The binder covers a surface of 8-oxo-dGTP diphosphatase made up of a loop with charged and hydrophobic side chains, a strand with its adjoining turn, and the start of a helix.

Target sequence: MPKPGSKHVAPSTASVMRTGRNRLAAAVVLHEGRVLLVRRSYRERFLPGVWGVPSGKLEPGELPEDAVLRELKEETGLSGEIIGTGGERTFISQWNGVTVENRQRNFLIRPLSLAVALPEPDQEYRWVPVEELDGFGLDDHNLGTIRQSLPHRTAGPRA

Starting antibody Fv: VH: EVKLEESGGGLVQPGRSMKLSCVASGFDLSYYYMNWVRQSPEKGLEWIAQIPGKSKDDETYYSDSVKGRFTISRDDSKSSVYLQMKNLRSEDMGIYYCTWPQGDGGNWGQGTSVTVSS VL: DVVMTQTPLSLPVSLGDQASISCRSSQSLVLMFGYNLLHWYLQKPGQSPKLLIHRASNRASGVPDRFSGSGSGTDFTLKISRVEAEDLGVYFCSQDLNVSITFGGGTKLELK

The predicted pose of the binder on its target:
């Protein structure tokens, strides 16, 4: 998702950091007590090989609900139905020497098919039981995204 | 098995040029970000240059110590990455590695030695 | 540039000892998703560097579990619980927060 940053000649004397902003949508796809996780291609410059939920940037004028279903289809080949919301999460990234604030809308999705098709040949996916997520080794952001979106009565507020 | 093999090093006089090669086998080089890193006793490991995979919307990058003198390039039909080094200086002396060091699949070649002698 | 400082520069040990190597960065390496973009390498005599630990605490494929990495932000540690002869060599930390990769100066693990 985020592109690699530029790094060679920084105007390091400026006290004001350049900042940018992205709006993202994330898909927590739940089927029979299992969440869909996808591993990033090792070909990615940014976080190669890291596991997470399908997600991507909103296009200009696009509603988050439409973005999440589009990104799910693009990244996994799956169609889905939104059955809940997981609110919003924010995180900081860097790109081309610019600090970027990312605001991510989260959605609970029921898949309409299970025929996963990943765009890169070295990618993997797993349907991971909810009770095994803590032991899977996800970063706090992905784990928090999932926890905020799950339908259980005891939604955990902190990641 | 994934392998990287550097070649093209040797003895060179200051101010002259040299071209290093890195040949990959066991994987499709064309999709990977590739780097040159050099090692000397005085400065240890130093990153030199990076070239993106062919399908990536990104640019080549260089360390300040070599910018304007070195050029990284690739020939995916030969599974190769190159480092063209011009106007060599004594501080460029060292062992040059090609590598993609990130993630669990990170690999380094065996290195090729560059000696700059007046 | 992000400066990486390793201590000690030389670490004499006996086989079977526990060893601990420190790496400190000039800025936080935890900027993205809570990951620490800090990696550890071992370079044995006459060889190229080999990845041991990536993202602070994840052992690379084939690396024995006597190696462990820890730390967050600017301070990181590599531990070897029981040093074996094949562990001797120079250890480097590195960061790749951006395109520029920078490395620590190295720690030589050697027999007393």
């Amino acid at each position: 998702m985020p592109k690699p940053g530029s790094k060679h000649v920084a105007p390091s004397t400026a006290s004001v950091m350049r900042t940018g902003r992205n709006r993202l949508a994330a898909a927590v796809v739940l089927h029979e007590g299992r969440v869909l996780l996808v591993r990033r291609s090792y070909r990615e410059r940014f976080l190669p090989g890291v596991w997470g939920v399908p997600s991507g940037k909103l296009e200009p004028g696009e509603l988050p609900e439409d973005a999440v279903l589009r990104e799910l289809k693009e990244e996994t080949g799956l169609s889905g139905e939104i059955i809940g919301t997981g609110g919003e999460r924010t995180f900081i990234s860097q790109w081309n020497g610019v600090t970027v604030e990312n605001r991510q809308r989260n959605f609970l999705i029921r898949p309409l098919s299970l025929a996963v098709a990943l765009p890169e040949p070295d990618q993997e996916y797993r349907w991971v039981p909810v009770e095994e997520l803590d032991g899977f080794g996800l970063d706090d952001h992905n784990l928090g995204t999932i926890r905020q979106s799950l339908p259980h009565r005891t939604a955990g507020p902190r990641a | 098995e994934v392998k990287l093999e550097e070649s093209g090093g040797g003895l060179v006089q200051p101010g002259r040029s040299m071209k290093l090669s890195c040949v990959a086998s066991g994987f499709d080089l064309s999709y990977y970000y590739m780097n040159w890193v050099r090692q000397s006793p005085e400065k240890g490991l130093e990153w030199i240059a990076q070239i993106p995979g062919k399908s990536k919307d990104d640019e080549t990058y260089y360390s300040d110590s070599v910018k304007g003198r070195f050029t990284i390039s690739r020939d995916d039909s030969k599974s190769s990455v190159y480092l063209q080094m011009k106007n060599l200086r004594s501080e460029d002396m060292g062992i040059y590695y090609c590598t993609w060091p990130q993630g669990d699949g990170g690999n380094w070649g065996q290195g090729t030695s560059v000696t700059v002698s007046s | 540039d992000v400066v990486m400082t390793q201590t000690p520069l030389s670490l004499p040990v006996s086989l079977g000892d526990q060893a601990s190597i420190s790496c400190r960065s000039s800025q936080s390496l935890v900027l993205m998703f809570g990951y620490n973009l800090l990696h550890w390498y071992l370079q044995k005599p006459g060889q190229s560097p080999k990845l041991l630990i990536h993202r602070a605490s994840n052992r690379a494929s084939g690396v024995p579990d006597r190696f462990s990495g820890s730390g967050s932000g600017t301070d990181f540690t590599l531990k070897i619980s029981r040093v074996e002869a094949e562990d001797l060599g120079v250890y480097f930390c590195s960061q790749d927060l951006n395109v520029s990769i920078t490395f620590g100066g190295g720690t030589k693990l050697e027999l007393k």

Binder residues are marked heavy or light and numbered sequentially along each chain, not by an antibody scheme. All structures and outcomes here are computed, not measured in a laboratory.

## Variant 1

How does heavy Asp57Glu/light Phe33Ser compare with the start, the first working design?

Prediction: It is a poorer predicted binder and is dropped. Light Phe33, in CDR-L1, rests against target Leu47, Phe91, Asp139 and His141, while heavy Asp57 has no consistent partner. The variant cannot be placed reliably, so its new contacts are unknown.

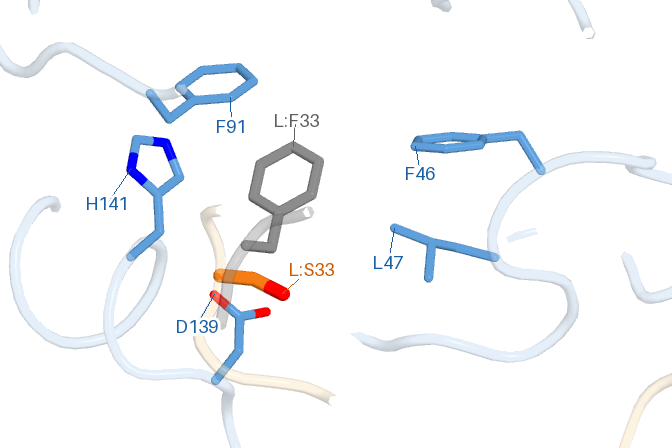
Light Phe33Ser overlaid on the earlier pose, with the old side chain gray, the new one orange, and target Leu47, Phe91, Asp139 and His141 blue. Only one of the repeated predictions is pictured each time, with dashes for its possible hydrogen bonds; the text follows the consensus of the predictions, so the two can differ.

## Variant 2

What does heavy Asp104Val/light Tyr35Arg do?

Prediction: It is predicted to impair binding and is set aside. Heavy Asp104, in CDR-H3, only grazes target Tyr42. Light Tyr35 lies against target Leu47 and Val50 and hydrogen-bonds to Asp139. Arginine may suit those hydrophobic neighbors poorly, though no dependable structure shows this.

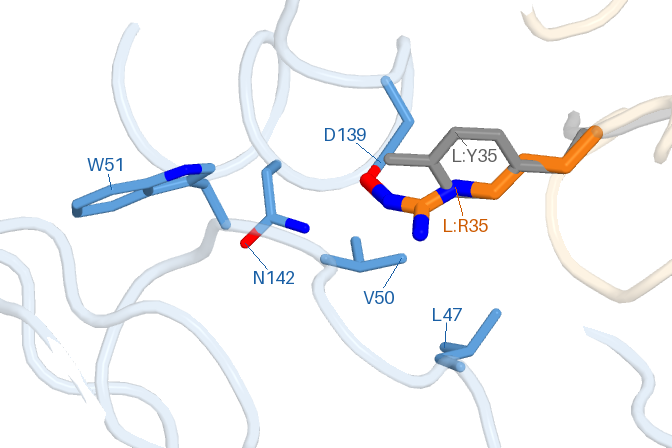
Light Tyr35Arg with target Leu47, Val50 and Asp139.

## Variant 3

Does light Phe33Asn/Arg55Lys help or hurt?

Prediction: The pair is computed to be unfavorable, so the start remains the working design. Light Phe33 gives up its ring beside target Phe91, and light Arg55, in CDR-L2, had only brushed target Pro48 and Val50. Where the replacements sit is uncertain.

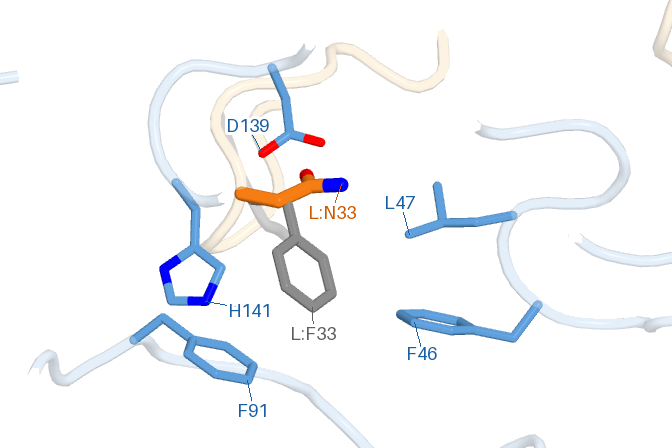
Light Phe33Asn overlaid on the earlier pose, with target Leu47, Phe91 and His141.

## Variant 4

What follows from light Val99Ala, in CDR-L3?

Prediction: This mutation is predicted to improve binding and enters the working design. Valine scarcely reaches target Arg45, whereas alanine nestles against target Trp95 and forms a backbone hydrogen bond to Asn96. The binder shifts, adding hydrogen bonds from heavy Tyr61 to target Asn96 and from the light Asp96 backbone to target Arg45. The smaller side chain probably lets the loop settle closer.

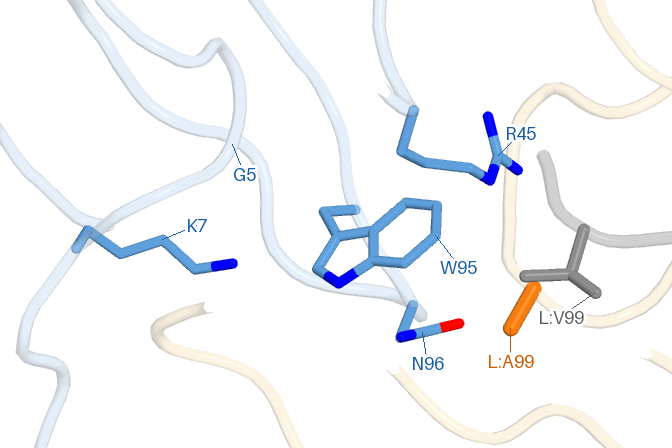
Light Val99Ala with target Arg45, Trp95 and Asn96.

## Variant 5

How does heavy Tyr33Met/light Tyr35Phe fare?

Prediction: It is a far poorer predicted binder and is discarded. Heavy Tyr33 had leaned on target Arg45, and methionine lacks its flat ring. Phenylalanine at light 35 lacks the hydroxyl that bonds to target Asp139. Either loss could matter, and the new arrangement is unresolved.

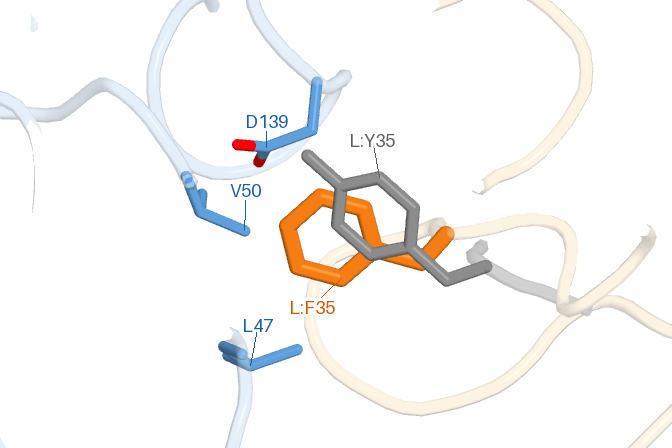
Light Tyr35Phe with target Leu47, Val50 and Asp139.

## Variant 6

What is the effect of heavy Gln50Arg/Ser55Arg, in CDR-H2?

Prediction: It is predicted to be strongly deleterious and is not kept. Heavy Gln50 lightly contacts target Arg45 and Trp95, while heavy Ser55 makes no lasting contact. No reliable placement emerges, but crowding or charge repulsion near target Arg45 is plausible.

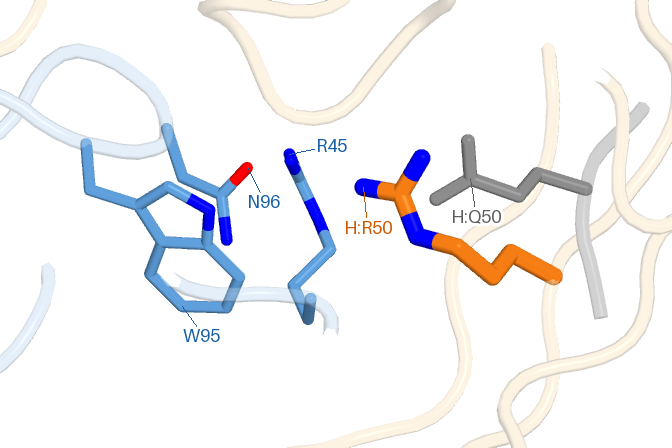
Heavy Gln50Arg with target Arg45, Trp95 and Asn96.

## Variant 7

What happens with light Ser28Thr/Asn98Gln?

Prediction: A better predicted binder results, and both mutations carry forward. Light Asn98 had hydrogen-bonded to target Arg45 and the Asn96 backbone. The longer glutamine stays against target Asn96 and bonds to the Gly97 backbone. Light Thr28 grazes target Gln94, where serine had no regular contact. Light Val30 and Leu31 gain backbone hydrogen bonds to target Gln94, as does light Leu97 to target Asn96, suggesting a closer fit along the strand.

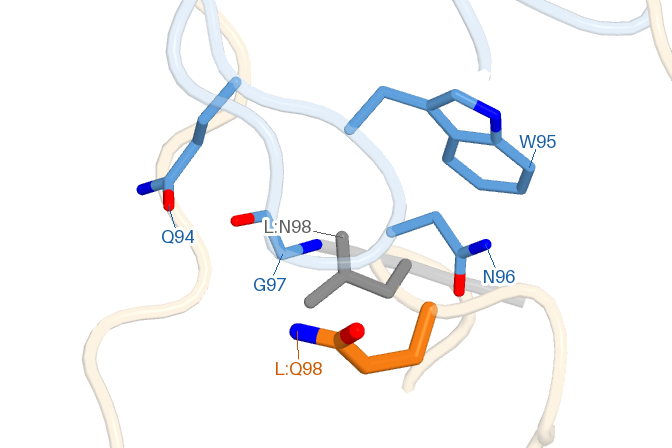
Light Asn98Gln with target Gln94, Trp95, Asn96 and Gly97.

## Variant 8

How does light Tyr35Lys/Leu97Thr compare with the working design?

Prediction: It is computed to be highly unfavorable and is dropped. Lysine could pair with target Asp139 but lacks the ring that covers Leu47 and Val50. Threonine shortens light Leu97, which rests on target Gln94. Lost packing is a likely cause, although the new contacts are uncertain.

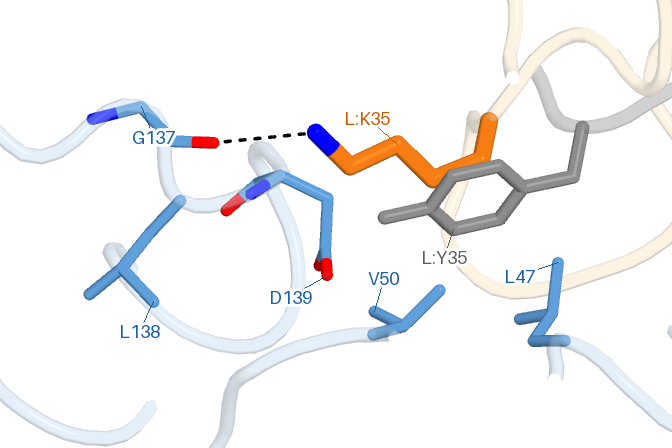
Light Tyr35Lys with target Leu47, Val50 and Asp139.

## Variant 9

What comes of heavy Asp104Phe/light Leu37Phe?

Prediction: These mutations are predicted to impair binding severely, and neither is retained. Heavy Asp104 by now sits against target Tyr42, while light Leu37 has no stable target contact. The bulky rings may not fit, but there is no trustworthy structure to check.

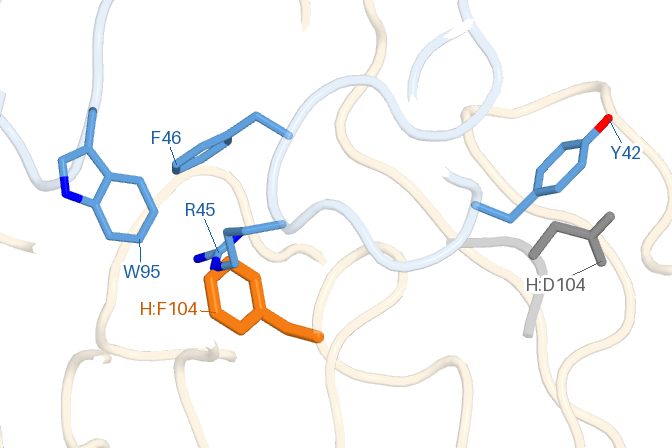
Heavy Asp104Phe overlaid on the earlier pose, with target Tyr42, Arg45, Phe46 and Trp95.

## Variant 10

Does heavy Tyr33Phe/light Phe33Tyr help or hurt?

Prediction: The exchange is predicted to be beneficial and joins the working design. Both rings keep their partners: target Arg45 for heavy 33, and target Phe91, Asp139 and His141 for light 33. Light Asp96 and Leu97 gain backbone hydrogen bonds to target Trp95, while light Asp96 loses its salt bridge and hydrogen bond to target Arg45. Contacts at the mutated sites do not explain the gain.

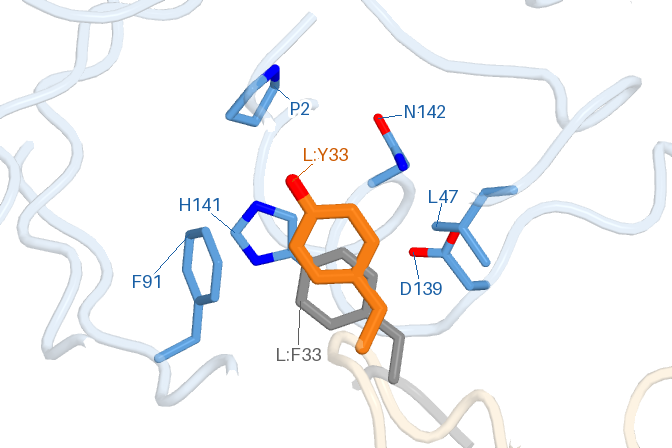
Light Phe33Tyr with target Phe91, Asp139 and His141.

## Variant 11

What does light Tyr33Ile/Leu97Val do?

Prediction: It gives a much poorer predicted binder and is set aside. Light Tyr33 had met target Phe91, Asp139 and His141, and light Leu97 had engaged target Gln94, Trp95 and Asn96. Both replacements branch near the backbone and might distort their loops, but the variant's position is unresolved.

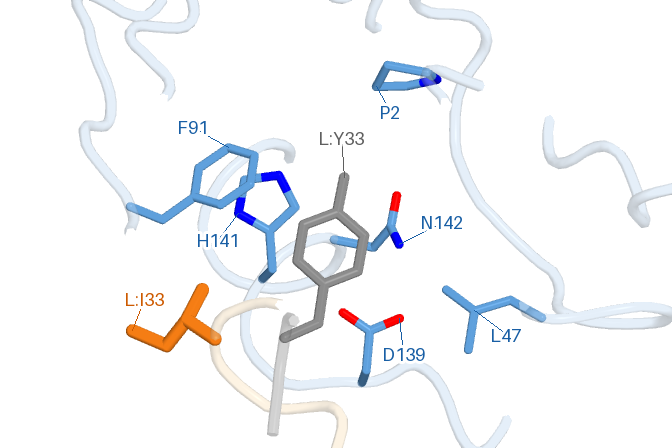
Light Tyr33Ile with target Phe91, Asp139 and His141.

## Variant 12

How does heavy Glu59Ile/light Tyr35Ile fare?

Prediction: The pair is computed to be strongly unfavorable, leaving the working design unchanged. Heavy 59 has no persistent contact before or after. Light Ile35 still reaches target Leu47 but loses Val50 and Asp139, including the hydrogen bond, making it the likelier cause.

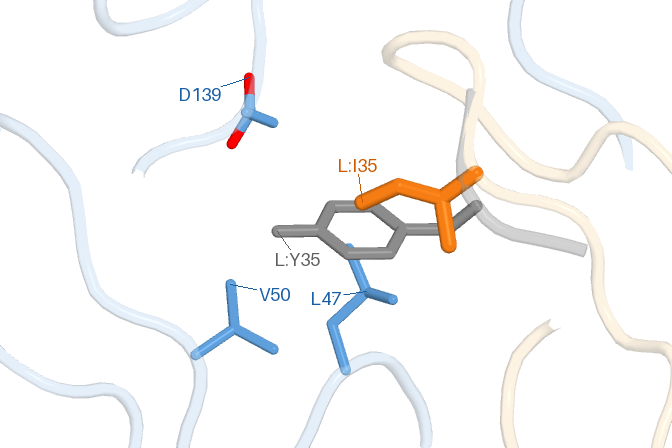
Light Tyr35Ile with target Leu47, Val50 and Asp139.

## Variant 13

What is the effect of heavy Tyr31Asp/light Tyr33Pro?

Prediction: It is predicted to improve binding and becomes the working design. Heavy Asp31 stays against target Arg43, whose charge it may complement. Light Pro33 keeps target Phe91 but releases Asp139 and His141, so an aromatic ring appears dispensable here. Light Met32 leaves target Leu47, while heavy Tyr32, Phe33 and Lys56 gain contacts with target Tyr42, Glu44 and Arg43, respectively. Neither mutation can be credited alone.

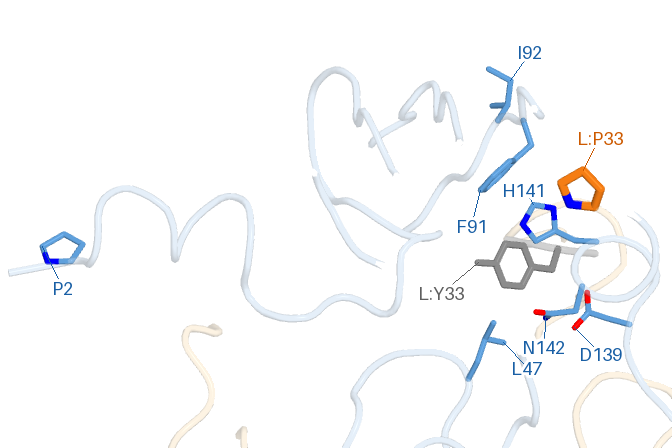
Light Tyr33Pro with target Phe91, Asp139 and His141.

## Variant 14

What happens with light Leu31Val/Asp96Glu?

Prediction: It is predicted to be deleterious and is not kept. Light Val31 retains target Phe46, Leu47 and the backbone bond with Gln94, but no longer reaches Trp95. Light Glu96 preserves the backbone bond to target Trp95. Heavy Tyr61 and Phe33 lose target Trp95 and Glu44, respectively. These losses apparently outweigh light Met32's added contacts with target Met1 and Leu47.

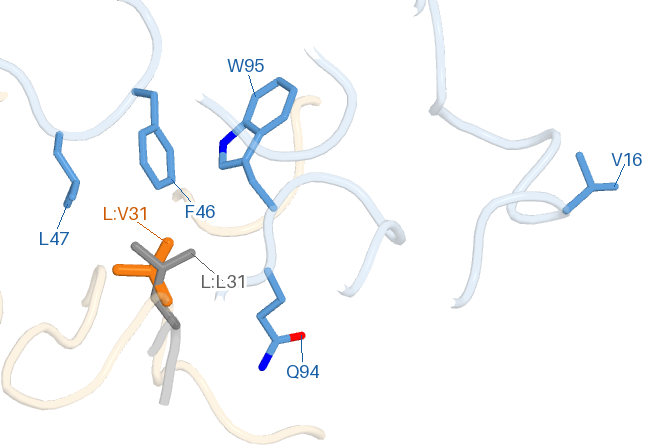
Light Leu31Val with target Phe46, Leu47, Gln94 and Trp95.

## What the target favors

The best design is variant 13, a far better predicted binder than the start. Its net mutations are heavy Tyr31Asp/Tyr33Phe and light Ser28Thr/Phe33Pro/Asn98Gln/Val99Ala.

Final sequence: VH: EVKLEESGGGLVQPGRSMKLSCVASGFDLSDYFMNWVRQSPEKGLEWIAQIPGKSKDDETYYSDSVKGRFTISRDDSKSSVYLQMKNLRSEDMGIYYCTWPQGDGGNWGQGTSVTVSS VL: DVVMTQTPLSLPVSLGDQASISCRSSQTLVLMPGYNLLHWYLQKPGQSPKLLIHRASNRASGVPDRFSGSGSGTDFTLKISRVEAEDLGVYFCSQDLQASITFGGGTKLELK

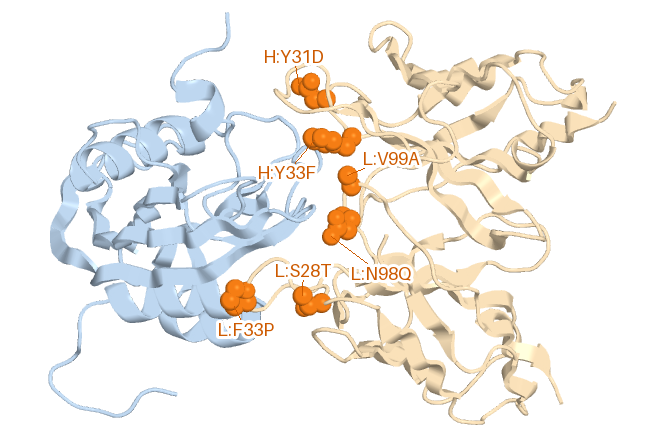
The final complex, with the target pale blue, the binder pale orange and side chains that differ from the start as orange spheres.

The predictions favor acidic and aromatic residues around the target's charged loop. Heavy Asp28 and Asp58 form salt bridges with target Arg43 and Arg45, respectively, while heavy Asp31, Tyr32 and Phe33 supply packing.

Along target Gln94 to Asn96, they favor backbone hydrogen bonds from CDR-L1 and CDR-L3, with a small alanine at light 99, glutamine at light 98, leucines at light 31 and 97, and heavy Tyr61 against target Trp95. Light 35 appears to need tyrosine, offering a ring to target Leu47 and Val50 and a hydroxyl to Asp139. Light 33 accommodates proline or an aromatic ring beside target Phe91.

The predictions disfavor variants that replace light Tyr35, shorten those leucines, put serine, asparagine or isoleucine at light 33, add arginines to CDR-H2, or make heavy 104 hydrophobic. These cautions all come from paired mutations, so individual effects remain inferred.